# A nanobody against a MoaD/ThiS family protein

How does a binder grip a surface where oily side chains lie right beside charged ones? Covering the first sheds water favorably, while covering the second costs energy unless a polar partner takes the water's place. That is the problem at this largely helical site on a MoaD/ThiS family protein from Actinomycetes.

Target: MAHRAVDDQQNQTASESPRVTVRYWAAARAAAGVDEETIFGRNVAEVLTAAVRAHDGDLRFERVLRLSSILVGEAPVGTRELETVVVESGDVLEILPPFAGG

Starting nanobody: QVQLVESGGGLVQAGGSLRLSCAASESILSFLEMGWFRQAPGPEREFVATILRSSGGTYYRNSVKGRFTISRDNAKNTVYLQMNNMKPEDTAVYYCAAARLDGSGTFDLEYYWGQGTQVTVSS

Structure prediction before any mutation:
């Protein structure tokens, strides 16, 4: 698996933010170009926003994230508002795009 | 409703520095994210730098890392972009941007934009 270390480079506030792993599956992995990467953020919305910025705002990548289901560990985010889903260092977000890709 | 006003643009020689400011009409903590995008001659507006509300985490386009720094002053509802060691390829109209989730329940960002400020880097 390729691991992107972009979030270790120049993030001056990284020591105060939870450090999470974002793991991409299927079409999300294809759009991301890596299997997983480390992203900093306090909630799911921030982590996903930061992931988009780590990919220079790639529109295909952003679209795949918008369509994907999100797990925090084994727990689906489900219908919760993304900004309310708090994350902790060591958490893993699983990005699961729709099976039938569009 | 939401108003973002950029200032600080202008002409600078290569290797020089500029500082952009963006004043918001409401609390900058009301947005998930604030930052800067730019549009060079050509069709596409590209991400430059952002700062996240809760974490205060900062993210940069790869080509500006180490040269540009985003910061904020919450009391003044202002976000700044310090641009050092500027290069001709940094020439663009720079836009302040703010983003919120659009309320749909999915990861779908609603963007608010300033009017833009021209930055020109001469060689």
């Amino acid at each position: 698996m390729a691991h992107r270390a972009v979030d270790d480079q120049q993030n001056q506030t990284a020591s105060e933010s939870p450090r999470v792993t974002v793991r991409y599956w299927a079409a999300a992995r294809a759009a991301a170009g890596v299997d997983e990467e480390t992203i900093f953020g306090r909630n799911v919305a921030e982590v996903l926003t930061a992931a988009v910025r780590a990919h220079d705002g790639d529109l295909r990548f952003e679209r795949v994230l918008r369509l994907s289901s999100i797990l925090v560990g084994e727990a689906p985010v489900g219908t919760r508002e993304l900004e309310t889903v708090v994350v902790e260092s060591g958490d893993v977000l699983e990005i699961l795009p729709p099976f039938a890709g569009g | 409703q939401v108003q973002l006003v950029e200032s600080g643009g202008g002409l600078v020689q290569a290797g020089g520095s500029l500082r952009l400011s963006c004043a918001a009409s409401e609390s900058i903590l009301s947005f998930l994210e604030m930052g800067w995008f730019r549009q060079a001659p050509g069709p596409e507006r590209e991400f430059v730098a952002t700062i996240l509300r809760s974490s205060g985490g900062t993210y940069y386009r790869n080509s500006v890392k180490g040269r540009f720094t985003i910061s904020r002053d919450n009391a003044k509802n202002t976000v700044y972009l310090q641009m050092n060691n500027m290069k001709p390829e940094d020439t663009a109209v720079y836009y302040c941007a703010a983003a919120r989730l659009d309320g749909s329940g999915t990861f779908d960002l609603e963007y608010y934009w300033g009017q833009g400020t021209q930055v020109t880097v001469s060689s």

All structures and effects here come from computation, and none from experiment. Numbering runs sequentially along each chain, with no antibody scheme. Every substitution is in the binder, and each mutant is built on and compared with the incumbent, the best design so far.

## CDR2 and the neighboring loops

What follows from T58Y in CDR2 and G103S in CDR3?

Prediction: The mutant ranks better and becomes the incumbent. T58 only grazes the target's Q10 to T13 stretch, whereas Y58 rests against T13. Position 103 has no lasting contact before or after. The ring's longer reach is a plausible cause, though the substitutions are not tested separately.

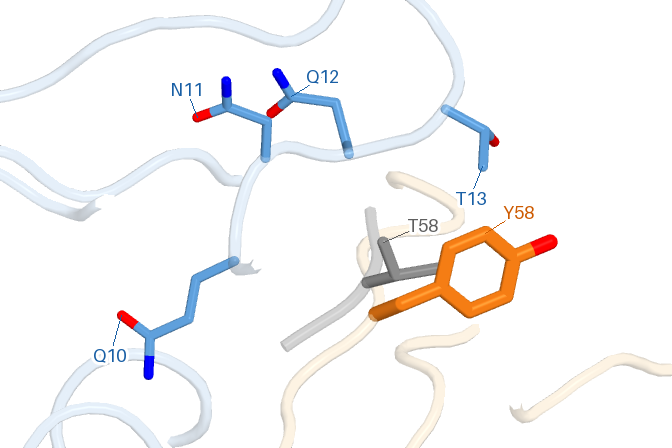
T58Y near target Q10 to T13, with the old side chain gray, the new one orange and target residues blue. Here and below, any dashes link polar atoms that lie close in one sampled model; the text counts only contacts that most of the models share.

How about L32Q in CDR1 with S54N in CDR2?

Prediction: Computed binding goes down sharply. In the incumbent, L32 lies against target A45 and E83, and S54 hydrogen-bonds to target R42 and E46. An amide may suit neither the nonpolar contact nor serine's short bonds. The mutant cannot be placed reliably on the target, so its contacts are unknown, and explanations for such cases are inferences from the incumbent.

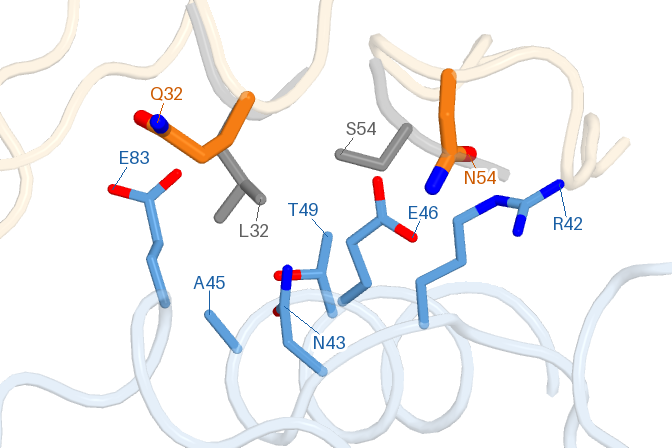
L32Q and S54N overlaid on the incumbent's pose, near target R42, A45, E46 and E83.

What do L52A in CDR2 and F107M in CDR3 do?

Prediction: Predicted affinity falls steeply, leaving no dependable binding geometry. L52 covers target E46 and T49, while F107 nestles among target L48, T49, V52, L65, R66 and L82. Alanine shortens one contact and flexible methionine replaces a flat ring at the other, so either could loosen the fit.

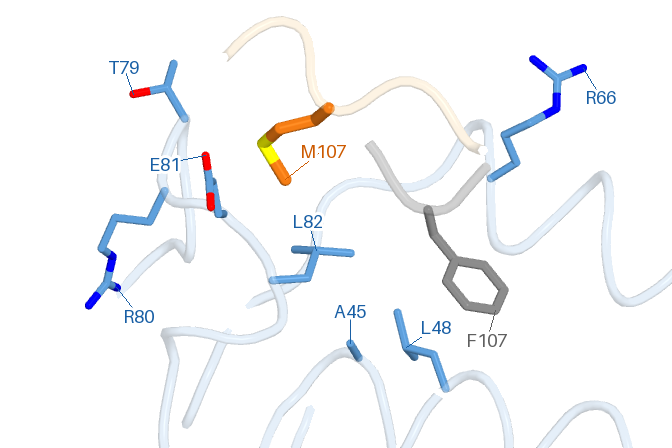
F107M overlaid on the incumbent's pose, near target L48, R66 and L82.

And glutamine twice in CDR2, T50Q and G57Q?

Prediction: This mutant ranks far worse, with an uncertain placement. Binder T50 just brushes target R53, and binder G57 has no persistent partner. Lost contacts explain little here, although longer side chains might crowd the interface.

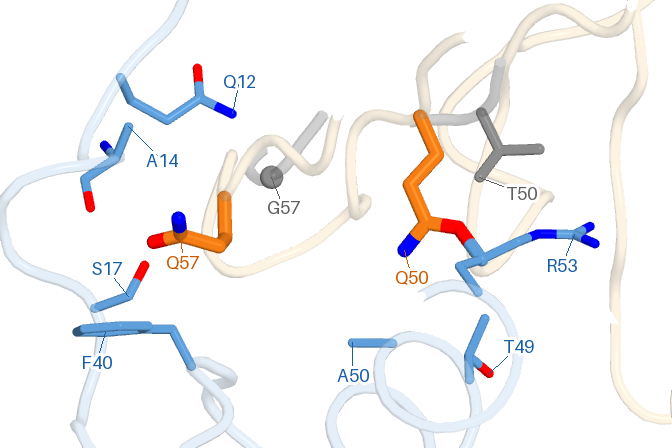
T50Q and G57Q near target S17, F40, T49 and R53.

What about two aromatics, L32F in CDR1 and R53Y in CDR2?

Prediction: Predicted binding is greatly reduced, and no clear complex emerges. The binder's R53 forms a salt bridge with target E83, which neutral tyrosine cannot keep. Phenylalanine may also be too bulky for leucine's place beside target A45.

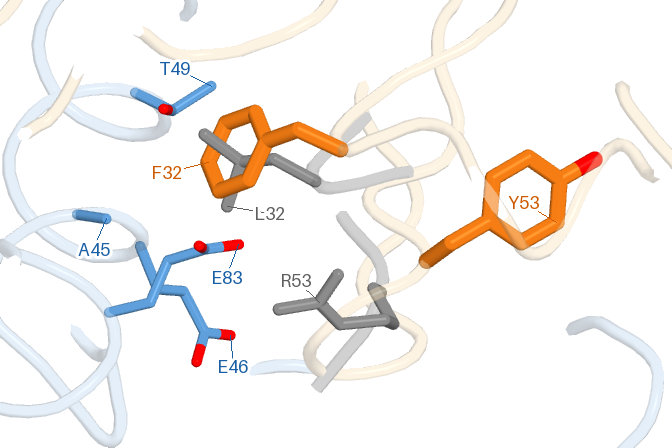
L32F and R53Y near target A45, E46, T49 and E83.

Where does Y58E lead when paired with T106L in CDR3?

Prediction: The pair is expected to reduce affinity strongly, and the model finds no settled arrangement. Glutamate exchanges the ring on target T13 for a charge, facing an already acidic protein. T106 only skims target L82, so leucine's part is unclear.

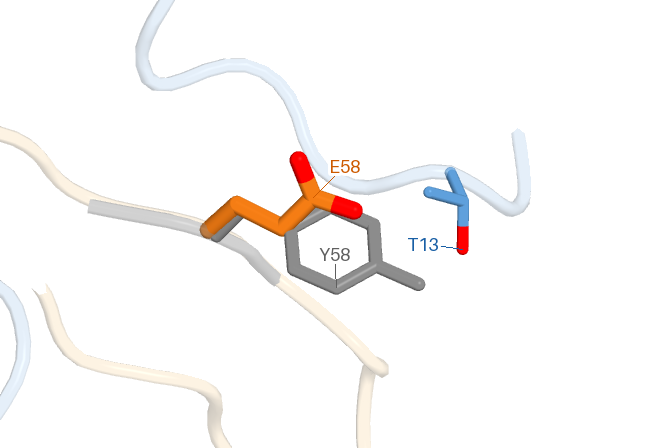
Y58E overlaid on the incumbent's pose, beside target T13.

## CDR3 and its partners in CDR2

What if Y58T restores the original threonine, while CDR3 takes R100Y and Y111F?

Prediction: Computed binding drops a long way, with no trustworthy placement. The reversion gives up the ring against target T13, and phenylalanine lacks the hydroxyl through which Y111 hydrogen-bonds to target R53. R100 has no regular contact to lose.

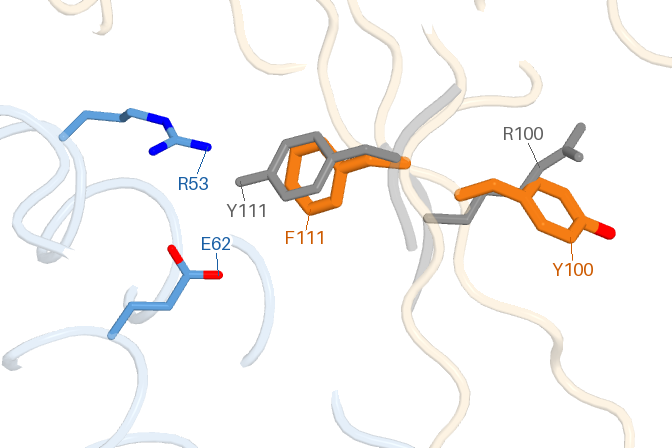
Y111F and R100Y overlaid on the incumbent's pose, near target R53 and E62.

How does S55E fare alongside F107T?

Prediction: It ranks much worse, and its orientation is unresolved. Binder S55 hydrogen-bonds to target E46, so glutamate would probably set one negative charge against another. Threonine, small and polar, could fill little of the hydrophobic patch under F107.

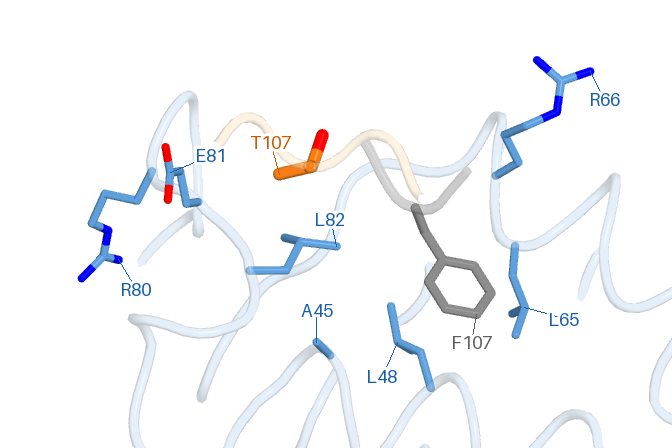
F107T overlaid on the incumbent's pose, near target L48, L65 and L82.

What happens when F107M is joined by Y59E in CDR2?

Prediction: Predicted affinity falls heavily, without a credible complex. Y59 lies across target A50 and R53 and hydrogen-bonds to the backbone of target F40. Glutamate might attract the arginine but cannot replace the ring's surface. F107M is now shared by two poorly ranked mutants, which is suggestive without isolating it.

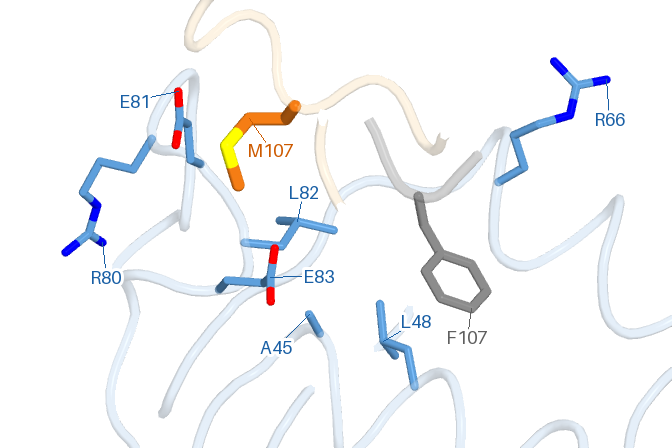
F107M overlaid on the incumbent's pose, near target L48, R66 and L82.

And a CDR3 carrying T106S, F107L and Y111D?

Prediction: Predicted binding is much reduced, with no well-defined position on the target. Serine trims a marginal contact with target L82. Leucine keeps position 107 oily but loses the ring's shape, and aspartate may be too short to reach target R53 as Y111 does.

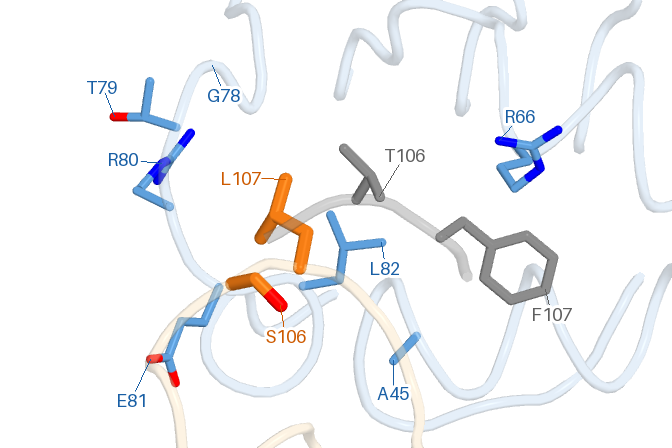
F107L and T106S overlaid on the incumbent's pose, near target R66, E81 and L82.

## CDR1 and CDR2 along the helix

What comes of L32Y, L52H and Y58R together?

Prediction: Computed binding goes far down, and the docking is uncertain. These positions meet target A45 and E83, E46 and T49, and T13, respectively. Each gains polarity, which may be costly where the old side chain simply covers surface.

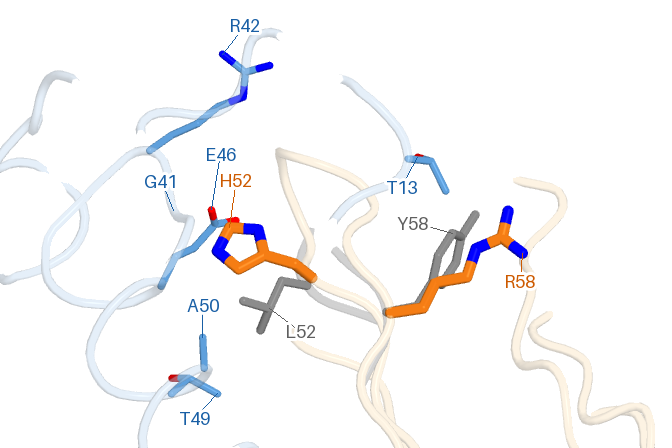
L52H and Y58R overlaid on the incumbent's pose, near target T13, E46 and T49.

How does L32F do with Y58R?

Prediction: The mutant ranks far below the incumbent and has no dependable placement. Both substitutions have appeared in other poorly ranked mutants. A rigid ring beside target A45, or a charge replacing the ring on target T13, could be responsible.

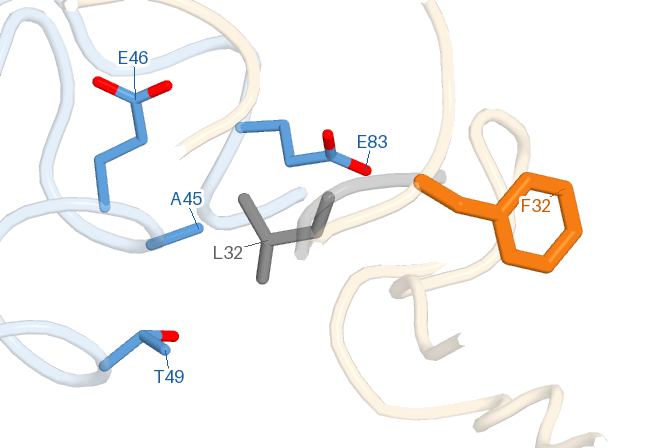
L32F overlaid on the incumbent's pose, near target A45, T49 and E83.

What is the effect of S54D and G56Y, with Y111L in CDR3?

Prediction: The set is expected to reduce affinity greatly, and no clear geometry results. Aspartate could pair with target R42 but repel E46, both partners of S54. Tyrosine adds bulk where binder G56 grazes target Q12 and T13, and leucine cannot hydrogen-bond to target R53.

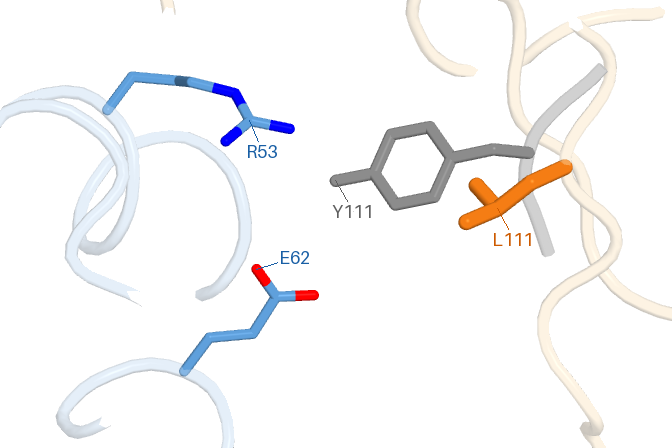
Y111L overlaid on the incumbent's pose, near target R53 and E62.

What about L52F and G57N, both in CDR2?

Prediction: Predicted affinity rises, and this is the new incumbent. F52 keeps leucine's contacts with target E46 and T49 and extends to A50. N57 hydrogen-bonds to target S17, where glycine had no steady partner. Meanwhile, binder E33 loses contact with target T49, and S54 loses its side-chain bond to target E46.

A broad nonpolar ring may suit this helix better than alanine or polar histidine, and asparagine may fit where the longer glutamine does not. Neither substitution can be credited alone.

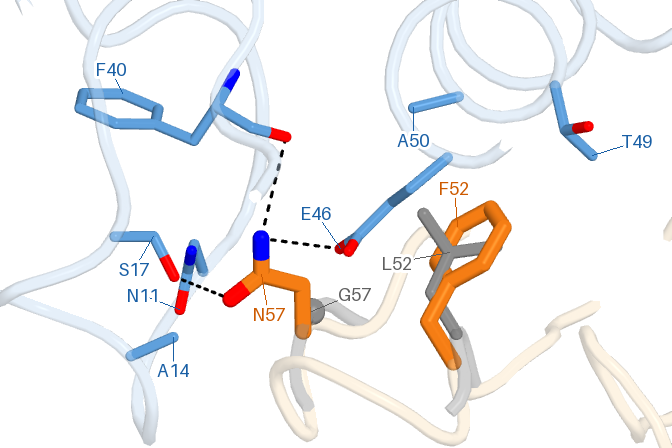
L52F and G57N near target S17, E46, T49 and A50.

## Around the target's R53

Where do L32K, R53M and Y59F take the design?

Prediction: It ranks far worse, with its placement in doubt. Lysine brings a charge next to target A45, and methionine removes binder R53's salt bridge to target E83. Y59F is milder chemically, retaining the ring that lies over target A50 and R53.

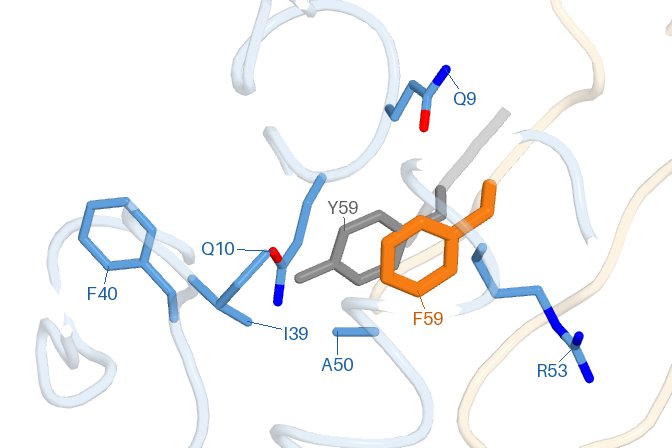
Y59F near target F40, A50 and R53.

And Y59F with R100Y and T106R in CDR3?

Prediction: Predicted binding is improved, and the mutant becomes the incumbent. F59 still covers target A50 and R53, position 100 still has no stable contact, and R106 skims target L82 as threonine did. These local contacts do not explain the gain.

Elsewhere, hydrogen bonds appear from binder T50 to target R53, S54 to target R42, and R61 to the backbone of target D56. Lost are E33's packing against target R53, S54's backbone bond to target R42, and binder R53's salt bridge to target E83. That bridge seems dispensable here, and Y59F and R100Y, both seen in poorly ranked mutants, are tolerated in this combination.

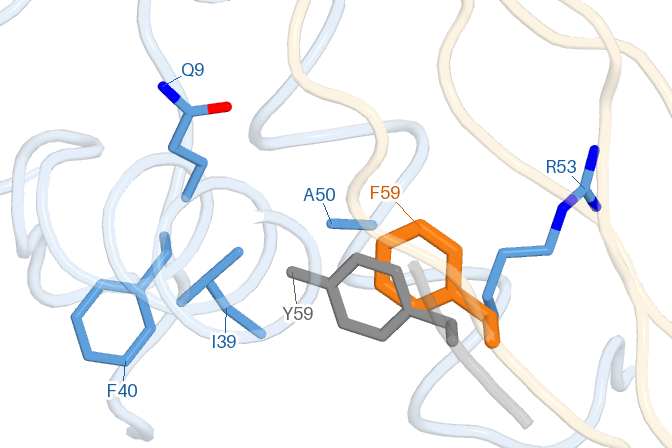
Y59F beside target I39, F40, A50 and R53.

What do E33Q in CDR1 and R106M in CDR3 bring?

Prediction: Computed binding goes down steeply, with no reliable complex. Glutamine keeps E33's shape but lacks the charge for its salt bridge to target R53. That seems the likelier cause, since R106 hardly meets target L82, although both charges vanish together.

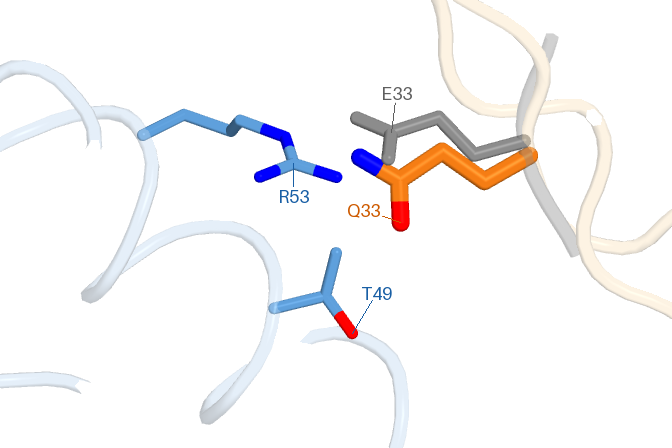
E33Q overlaid on the incumbent's pose, near target T49 and R53.

## What this target wants

The best design carries L52F, G57N, T58Y, Y59F, R100Y, G103S and T106R. It ranks far better than the start, and its interface is predicted with confidence.

Final nanobody: QVQLVESGGGLVQAGGSLRLSCAASESILSFLEMGWFRQAPGPEREFVATIFRSSGNYFYRNSVKGRFTISRDNAKNTVYLQMNNMKPEDTAVYYCAAAYLDSSGRFDLEYYWGQGTQVTVSS

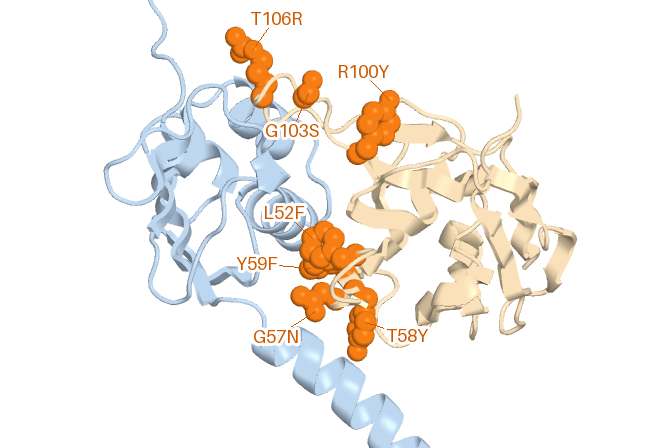
The final complex, with the target pale blue, the binder pale orange and side chains that differ from the start as orange spheres.

The predictions favor nonpolar cover for the target's helices: F107 in the patch of L48, V52, L65 and L82, F52 across E46, T49 and A50, and L32 against A45 and T49. At the edge, binder Y58 now rests on target Q10.

They also favor a thorough embrace of target R53, with an acid at binder position 33, hydroxyls at 50 and 111, and rings at 47 and 59. Binder S54 hydrogen-bonds to target R42, and binder D108 pairs with target R66.

Since substitutions always come in groups, the warnings are inferences. The predictions argue against replacing F107, L32 or Y111, neutralizing E33, shrinking position 52, putting charges at 58 or 59, and placing acids at 54 or 55 beside target E46.